Designing a minibinder against Cas2

This site asks a binder to cover a largely nonpolar patch of β-sheet while accommodating the charged side chains around it, many of them arginines. Beside the sheet, a long loop offers backbone groups that need hydrogen-bond partners. The target is the CRISPR-associated endonuclease Cas2 from Betaproteobacteria. All structures here are models, and every gain, loss or tie in binding is calculated rather than measured.

Target sequence: MTTTRPRLTRWHIAYDIADPRRLRRVERALAAVGERVHNSLFVCELSAAELSALQTRLDERIDAGADVLRYTPLCRRDEARLRHLGRSASPDRADAWIV

Starting binder: PETIKLRRGSSLKRLVKFVFDFAEKNGVEDKFIKVELATVAYLAVERFKEMTPESVDEYSVSLELVGEIITVRVSAGGEVYVEADFDLEAARSR

A model of the two together, with the target as the first chain:
Amino acid sequence: MTTTRPRLTRWHIAYDIADPRRLRRVERALAAVGERVHNSLFVCELSAAELSALQTRLDERIDAGADVLRYTPLCRRDEARLRHLGRSASPDRADAWIV
Amino acid sequence: PETIKLRRGSSLKRLVKFVFDFAEKNGVEDKFIKVELATVAYLAVERFKEMTPESVDEYSVSLELVGEIITVRVSAGGEVYVEADFDLEAARSR
């Protein structure tokens, strides 16, 4: 019996890898933990520990001078920054969201 | 504006493809900017799902570029539930 459940967060993980061999290695690592949803974009549902391990593995597979990795959380806390148009929205939640 | 009609349970791939296609048609070629826009669209859809009962099964996501602002709207039954503005100028500056 577990005493805690790991919290999972969804992530967009996007990349630009200059070398085809490094690209294959990066995509294999991502495919092991997530799903490709578009060219150069995966969605992964990860605990904090799993994300840390993935970041380490991807950092080992890229050339930091040539390659780009971007990690974007898809979590409900970030949803509080969406601007609501008023039909169902509270006035207190009508903040502008600029990305 | 361009619009895609989706149902609860539609694949995330469909939404992402729609966003990327819209961005490319409008001269936005930077893949990371397209990912940011897709993230905004995803969050808008998730907020819509939170606001509505499961009996509201079909919804639309629309994207419209005016000047340097892309507006994402999620609507059902002729009513807009969620709107988010995406500032291309700000995104390009990051």

The 94-residue binder lays its first helix against target Val37, His38 and Leu41 and its second across the sheet. Its fourth strand meets the target's loop near Arg83 and the C-terminal tail. Each variant makes one substitution in the parent, the best design up to that point.

Glu50Asp leaves computed binding about level. Binder Glu50, in the second helix, forms a salt bridge with target Arg76. The shorter aspartate loses it and sits near the like charge of target Glu79. Binder Arg47 gains a salt bridge to that same glutamate, which may compensate. The parent keeps Glu50.

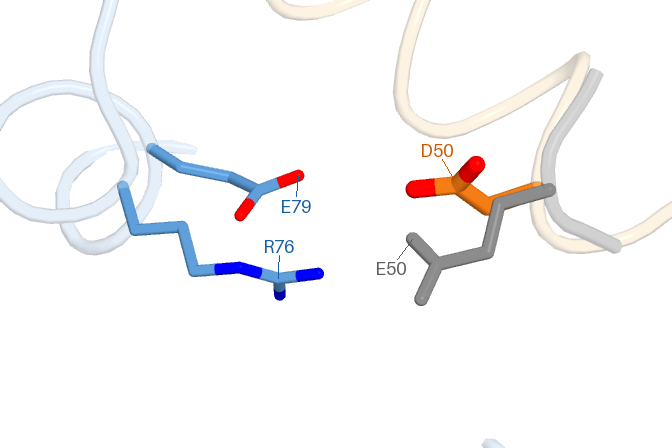
Glu50Asp beside target Arg76 and Glu79, with the old side chain gray, the new one orange and target residues blue. Throughout, dashed lines are the polar contacts of just the one model drawn; some don't hold up in repeat predictions, and the text doesn't count them.

With Phe32Gly, computed binding goes down sharply. The ring of binder Phe32, also in the second helix, rests against target Ala14, Tyr15, Asp16, Val68 and Arg70. Without it, the binder cannot be placed on the target with any confidence. Glycine both empties this spot and tends to loosen helices, and either effect could contribute. Phe32 stays.

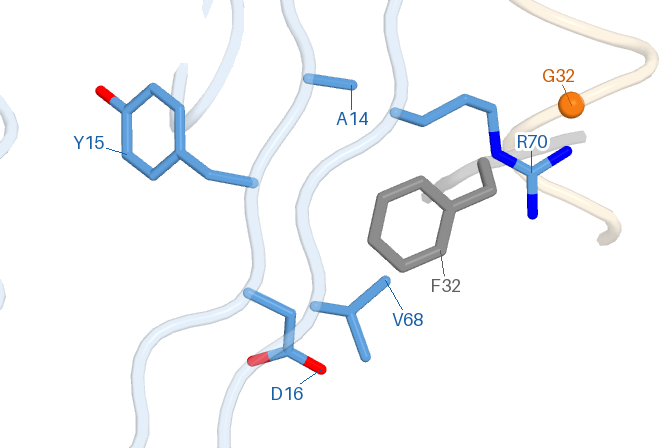
Phe32Gly with target Ala14, Tyr15, Asp16, Val68 and Arg70.

Leu15Gly comes out ahead in the prediction and becomes the parent. Neither residue at this first-helix position touches the target consistently. Elsewhere, binder Val16 reaches target Val37, while binder Glu79 and Asp85 gain hydrogen bonds to the backbone of target Arg87 and Val99. The benefit is probably indirect, perhaps a small change in how the binder sits.

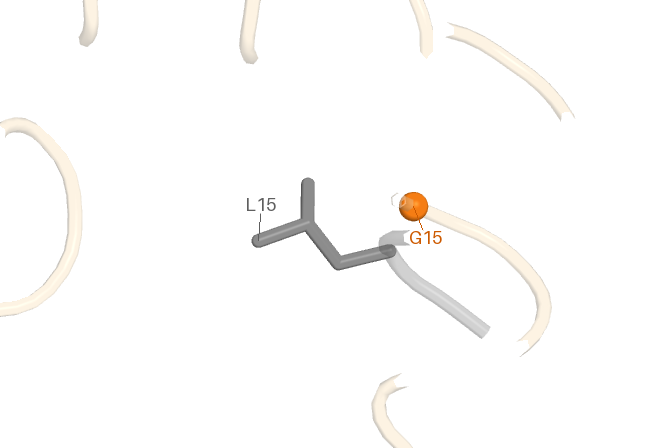
Leu15Gly, with no target residue near enough to be drawn.

Lys17Ile underperforms in silico and is dropped. Binder Lys17 lies against target His38 from the first helix, whereas isoleucine only grazes it. A long, flexible side chain may reach this histidine more easily than a short, branched one.

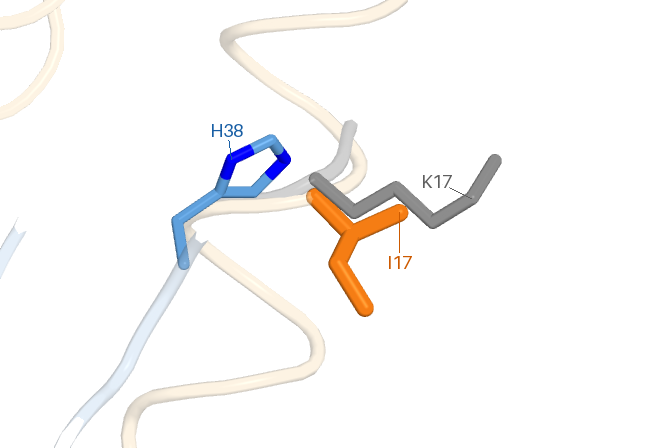
Lys17Ile next to target His38.

Asp85Val makes little difference to computed binding. In the binder's fourth strand, both residues make backbone hydrogen bonds with target Trp97 and Val99, and valine adds a nonpolar contact with Ile98. The pose shifts: binder Glu83 pairs with target Asp95 and Trp97, but binder Met51 leaves target His84 and binder Glu79 leaves target Arg87. These changes seem to cancel, and Asp85 is retained.

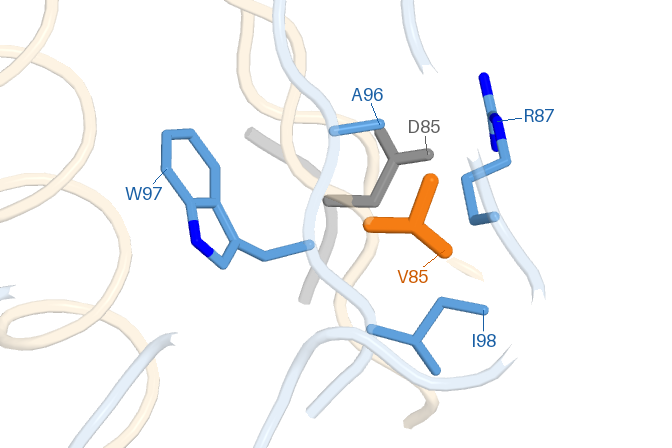
Asp85Val with target Arg87, Ala96, Trp97 and Ile98.

Phe86Ile ties with the parent in silico and is not kept. Binder Phe86, in the same strand, touches target Val99, while isoleucine finds no lasting partner. Binder Asp85 and Asp87 lose backbone bonds to the target's tail, and the salt bridge from binder Glu50 to target Arg76, absent in this parent, returns. Giving up these tail contacts appears to carry little net cost.

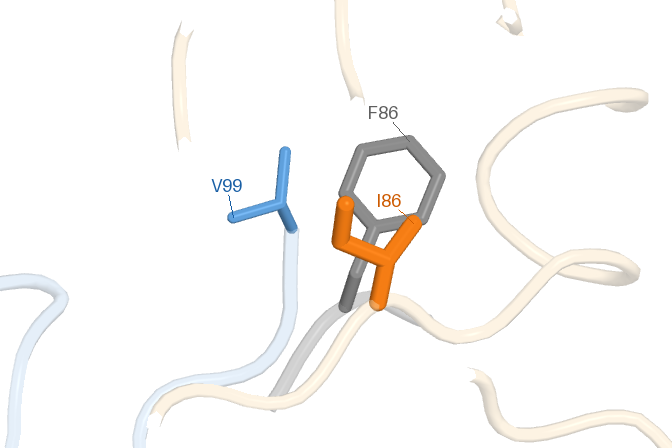
Phe86Ile near target Val99.

Computed binding is much the same with Val80Tyr. Binder Val80, in the fourth strand, lies against target Leu85. The larger tyrosine makes no persistent contact, and neighboring binder Glu79 loses its hydrogen bond to the backbone of target Arg87. Neither contact seems decisive, and valine remains.

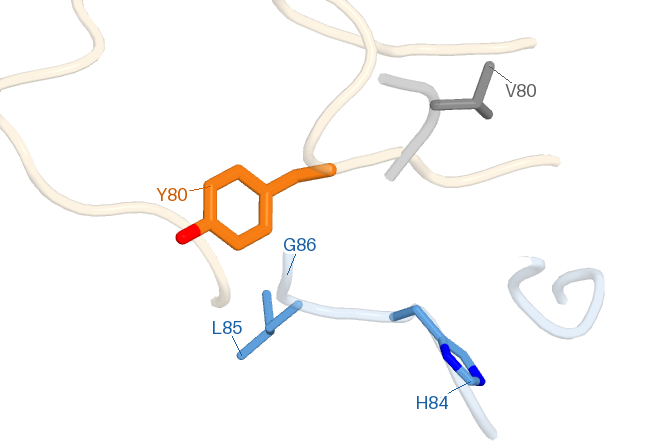
Val80Tyr with target His84, Leu85 and Gly86, the old binder superimposed on the new pose.

Val16Ile draws level in the prediction. Binder Val16 meets target Val37 and His38 from the first helix, and isoleucine extends this to Leu41. Binder Glu50 regains target Arg76, while backbone bonds to target Val99 disappear. A little extra nonpolar bulk brings no net advantage, so the parent is unchanged.

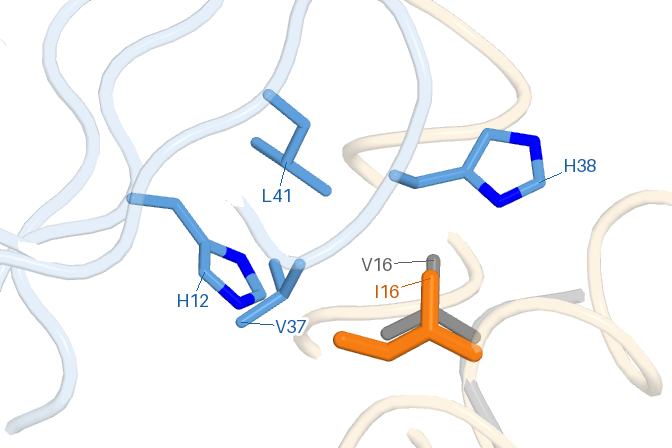
Val16Ile among target His12, Val37, His38 and Leu41.

Phe86Leu outperforms the parent in silico and replaces it. Leucine gives up the phenylalanine's contact with target Val99, binder Val40 and Asp85 also lose contacts with the tail, and binder Glu50 bridges to target Arg76. Isoleucine produces much the same pattern without a gain, so the contacts do not explain the difference. Leucine may simply fit the binder's own fold better.

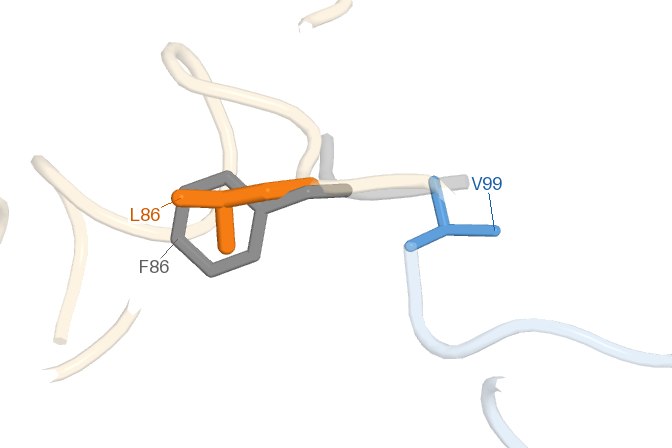
Phe86Leu near target Val99.

Glu36Met falls far behind in the prediction and is discarded. In this parent, binder Glu36 of the second helix forms a salt bridge with target Arg81. Uncharged methionine cannot do so and holds no other contact. Binder Leu43 also loses target Asp78, and binder Ala84 loses target Leu82, suggesting that the charge pair helps seat the binder against this stretch of the target.

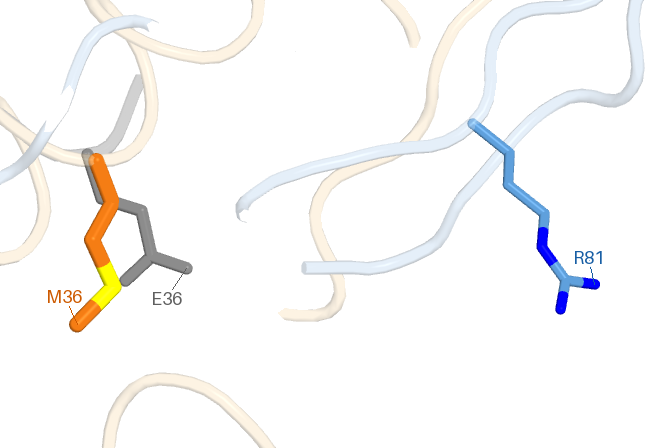
Glu36Met beside target Arg81.

Computed binding goes up with Val16Tyr, which is carried forward. Where binder Val16 touches target Val37 and His38, tyrosine lies against His12, Val37 and Leu41 and hydrogen-bonds to His12. Binder Glu46 gains a salt bridge with target Arg10, though binder Leu12, Lys13 and Lys17 lose contacts with target Val43, Glu35 and His38, respectively. Since isoleucine also reaches Leu41 without benefit, the likelier advantage is the ring's longer reach and polar tip.

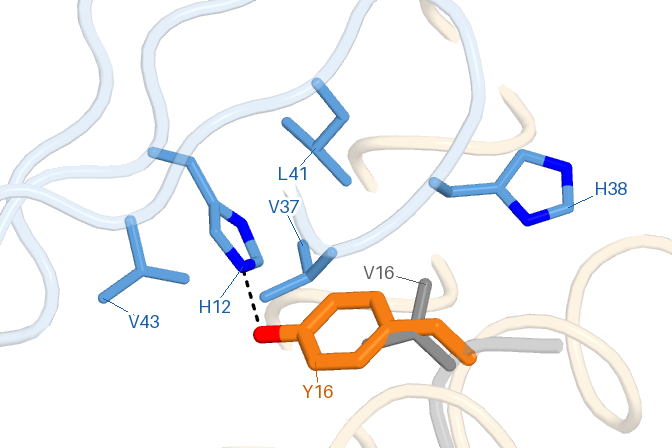
Val16Tyr with target His12, Val37, His38, Leu41 and Val43.

Met51Leu comes out neither ahead nor behind in the prediction. From the second helix, binder Met51 lies along target His84 and Ser88, while the shorter leucine only brushes Ser88. This loop contact apparently contributes little, and methionine stays.

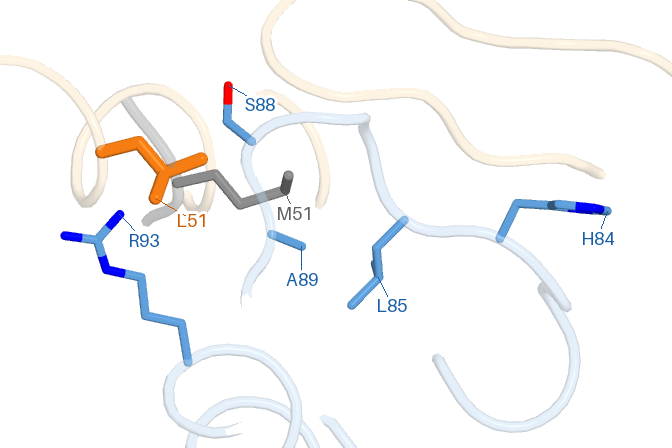
Met51Leu with target His84, Leu85, Ser88, Ala89 and Arg93.

Tyr81Leu performs about as well as the parent in silico and is not adopted. Either residue at this fourth-strand position makes a backbone hydrogen bond with target Leu85. That bond does not involve the side chain, which probably explains the tolerance.

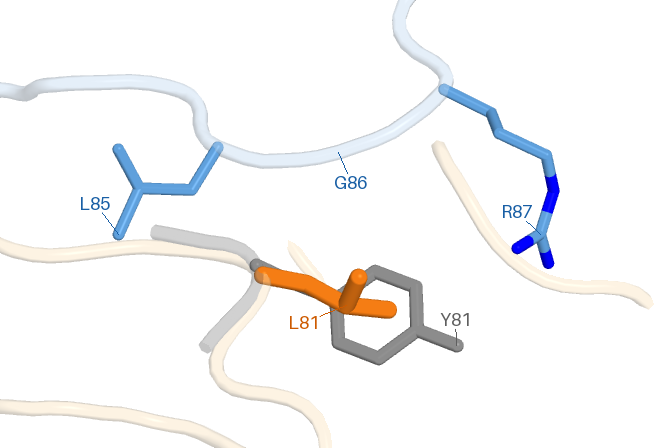
Tyr81Leu alongside target Leu85, Gly86 and Arg87.

Computed binding holds roughly steady with Glu83Asp. Binder Glu83, further along the strand, pairs with the backbone of target Arg83, forms a salt bridge with its side chain and touches target Leu85. The shorter aspartate loses the bridge but preserves the backbone bond and the leucine contact, so this charge pair looks dispensable. The parent retains glutamate.

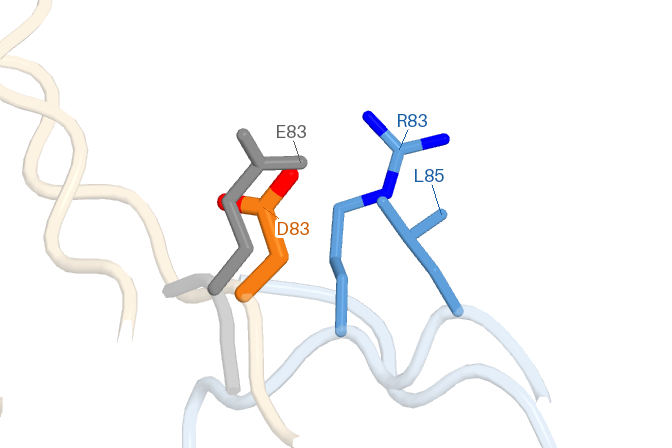
Glu83Asp with target Arg83 and Leu85.

Leu43Phe is on a par with the parent in the prediction. Binder Leu43, in the second helix, touches target Leu74 and Asp78, and phenylalanine spreads further to Cys75, Glu79 and Leu82. Other small contacts appear and binder Arg47 moves away from the like charge of target Arg76, but binder Glu46 loses its salt bridge to target Arg10. The broader contact yields no net gain, and leucine is kept.

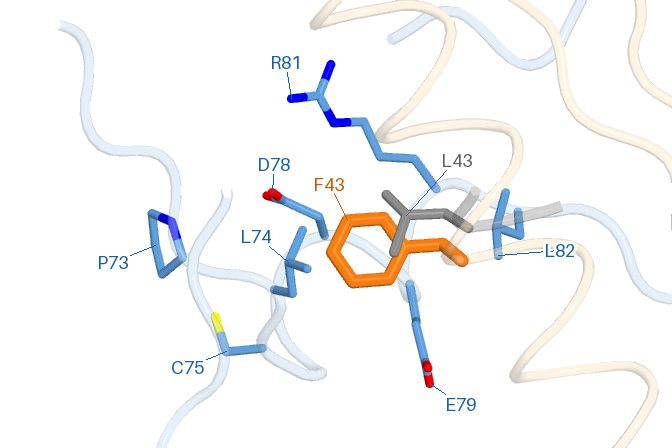
Leu43Phe with target Leu74, Cys75, Asp78, Glu79 and Leu82.

Glu79Lys has no clear effect on computed binding and is left out. Binder Glu79, in the fourth strand, only skims target Gly86 and Arg87 in this parent, and lysine only skims Gly86. The position is probably too peripheral for a charge reversal to matter.

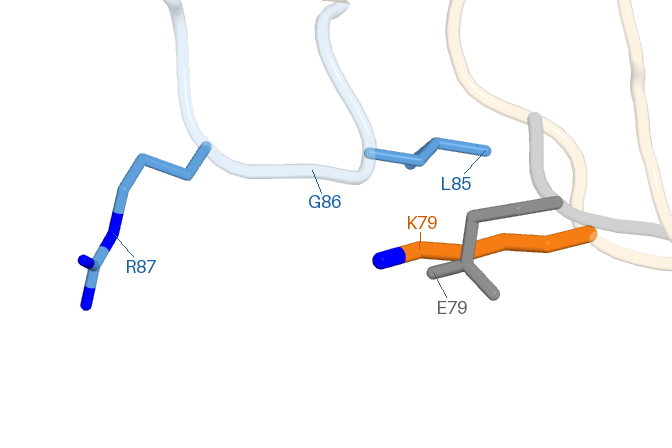
Glu79Lys near target Leu85, Gly86 and Arg87.

The best design overall carries Leu15Gly, Val16Tyr and Phe86Leu. It far outperforms the starting binder in silico, and its interface is predicted with confidence.

Final binder: PETIKLRRGSSLKRGYKFVFDFAEKNGVEDKFIKVELATVAYLAVERFKEMTPESVDEYSVSLELVGEIITVRVSAGGEVYVEADLDLEAARSR

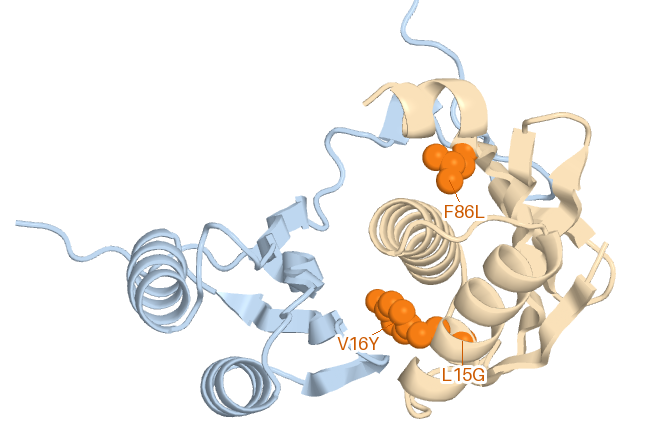
The whole final complex, with the target pale blue, the binder pale orange and side chains that differ from the start shown as orange spheres.

Against this target, the predictions favor a large aromatic side chain at binder position 32, covering the sheet around target Ala14 and Val68, and a tyrosine at 16 that reaches target His12. Binder Phe20 and Val35 extend the nonpolar cover over target Leu41, while binder Lys31 and Thr39 make polar contacts with target Asp16 and His12, though these four positions are untested. Glutamate is favored over methionine at binder position 36, although its bridge to target Arg81 is not among the final model's contacts. Glycine at 15 and leucine at 86 are also preferred, apparently for indirect reasons.

The binder's fourth strand follows target Arg83 to Gly86 largely through backbone bonds and tolerates the substitutions tried at 79, 80, 81 and 83. Salt bridges differ in predicted value, since those from binder Glu50 and Glu83 can be lost at little net cost, and added nonpolar contact alone does not reliably help. The changes to avoid are stripping the ring from binder position 32, replacing the acid at 36 with a nonpolar side chain, and trading the lysine at 17 for a short, branched one.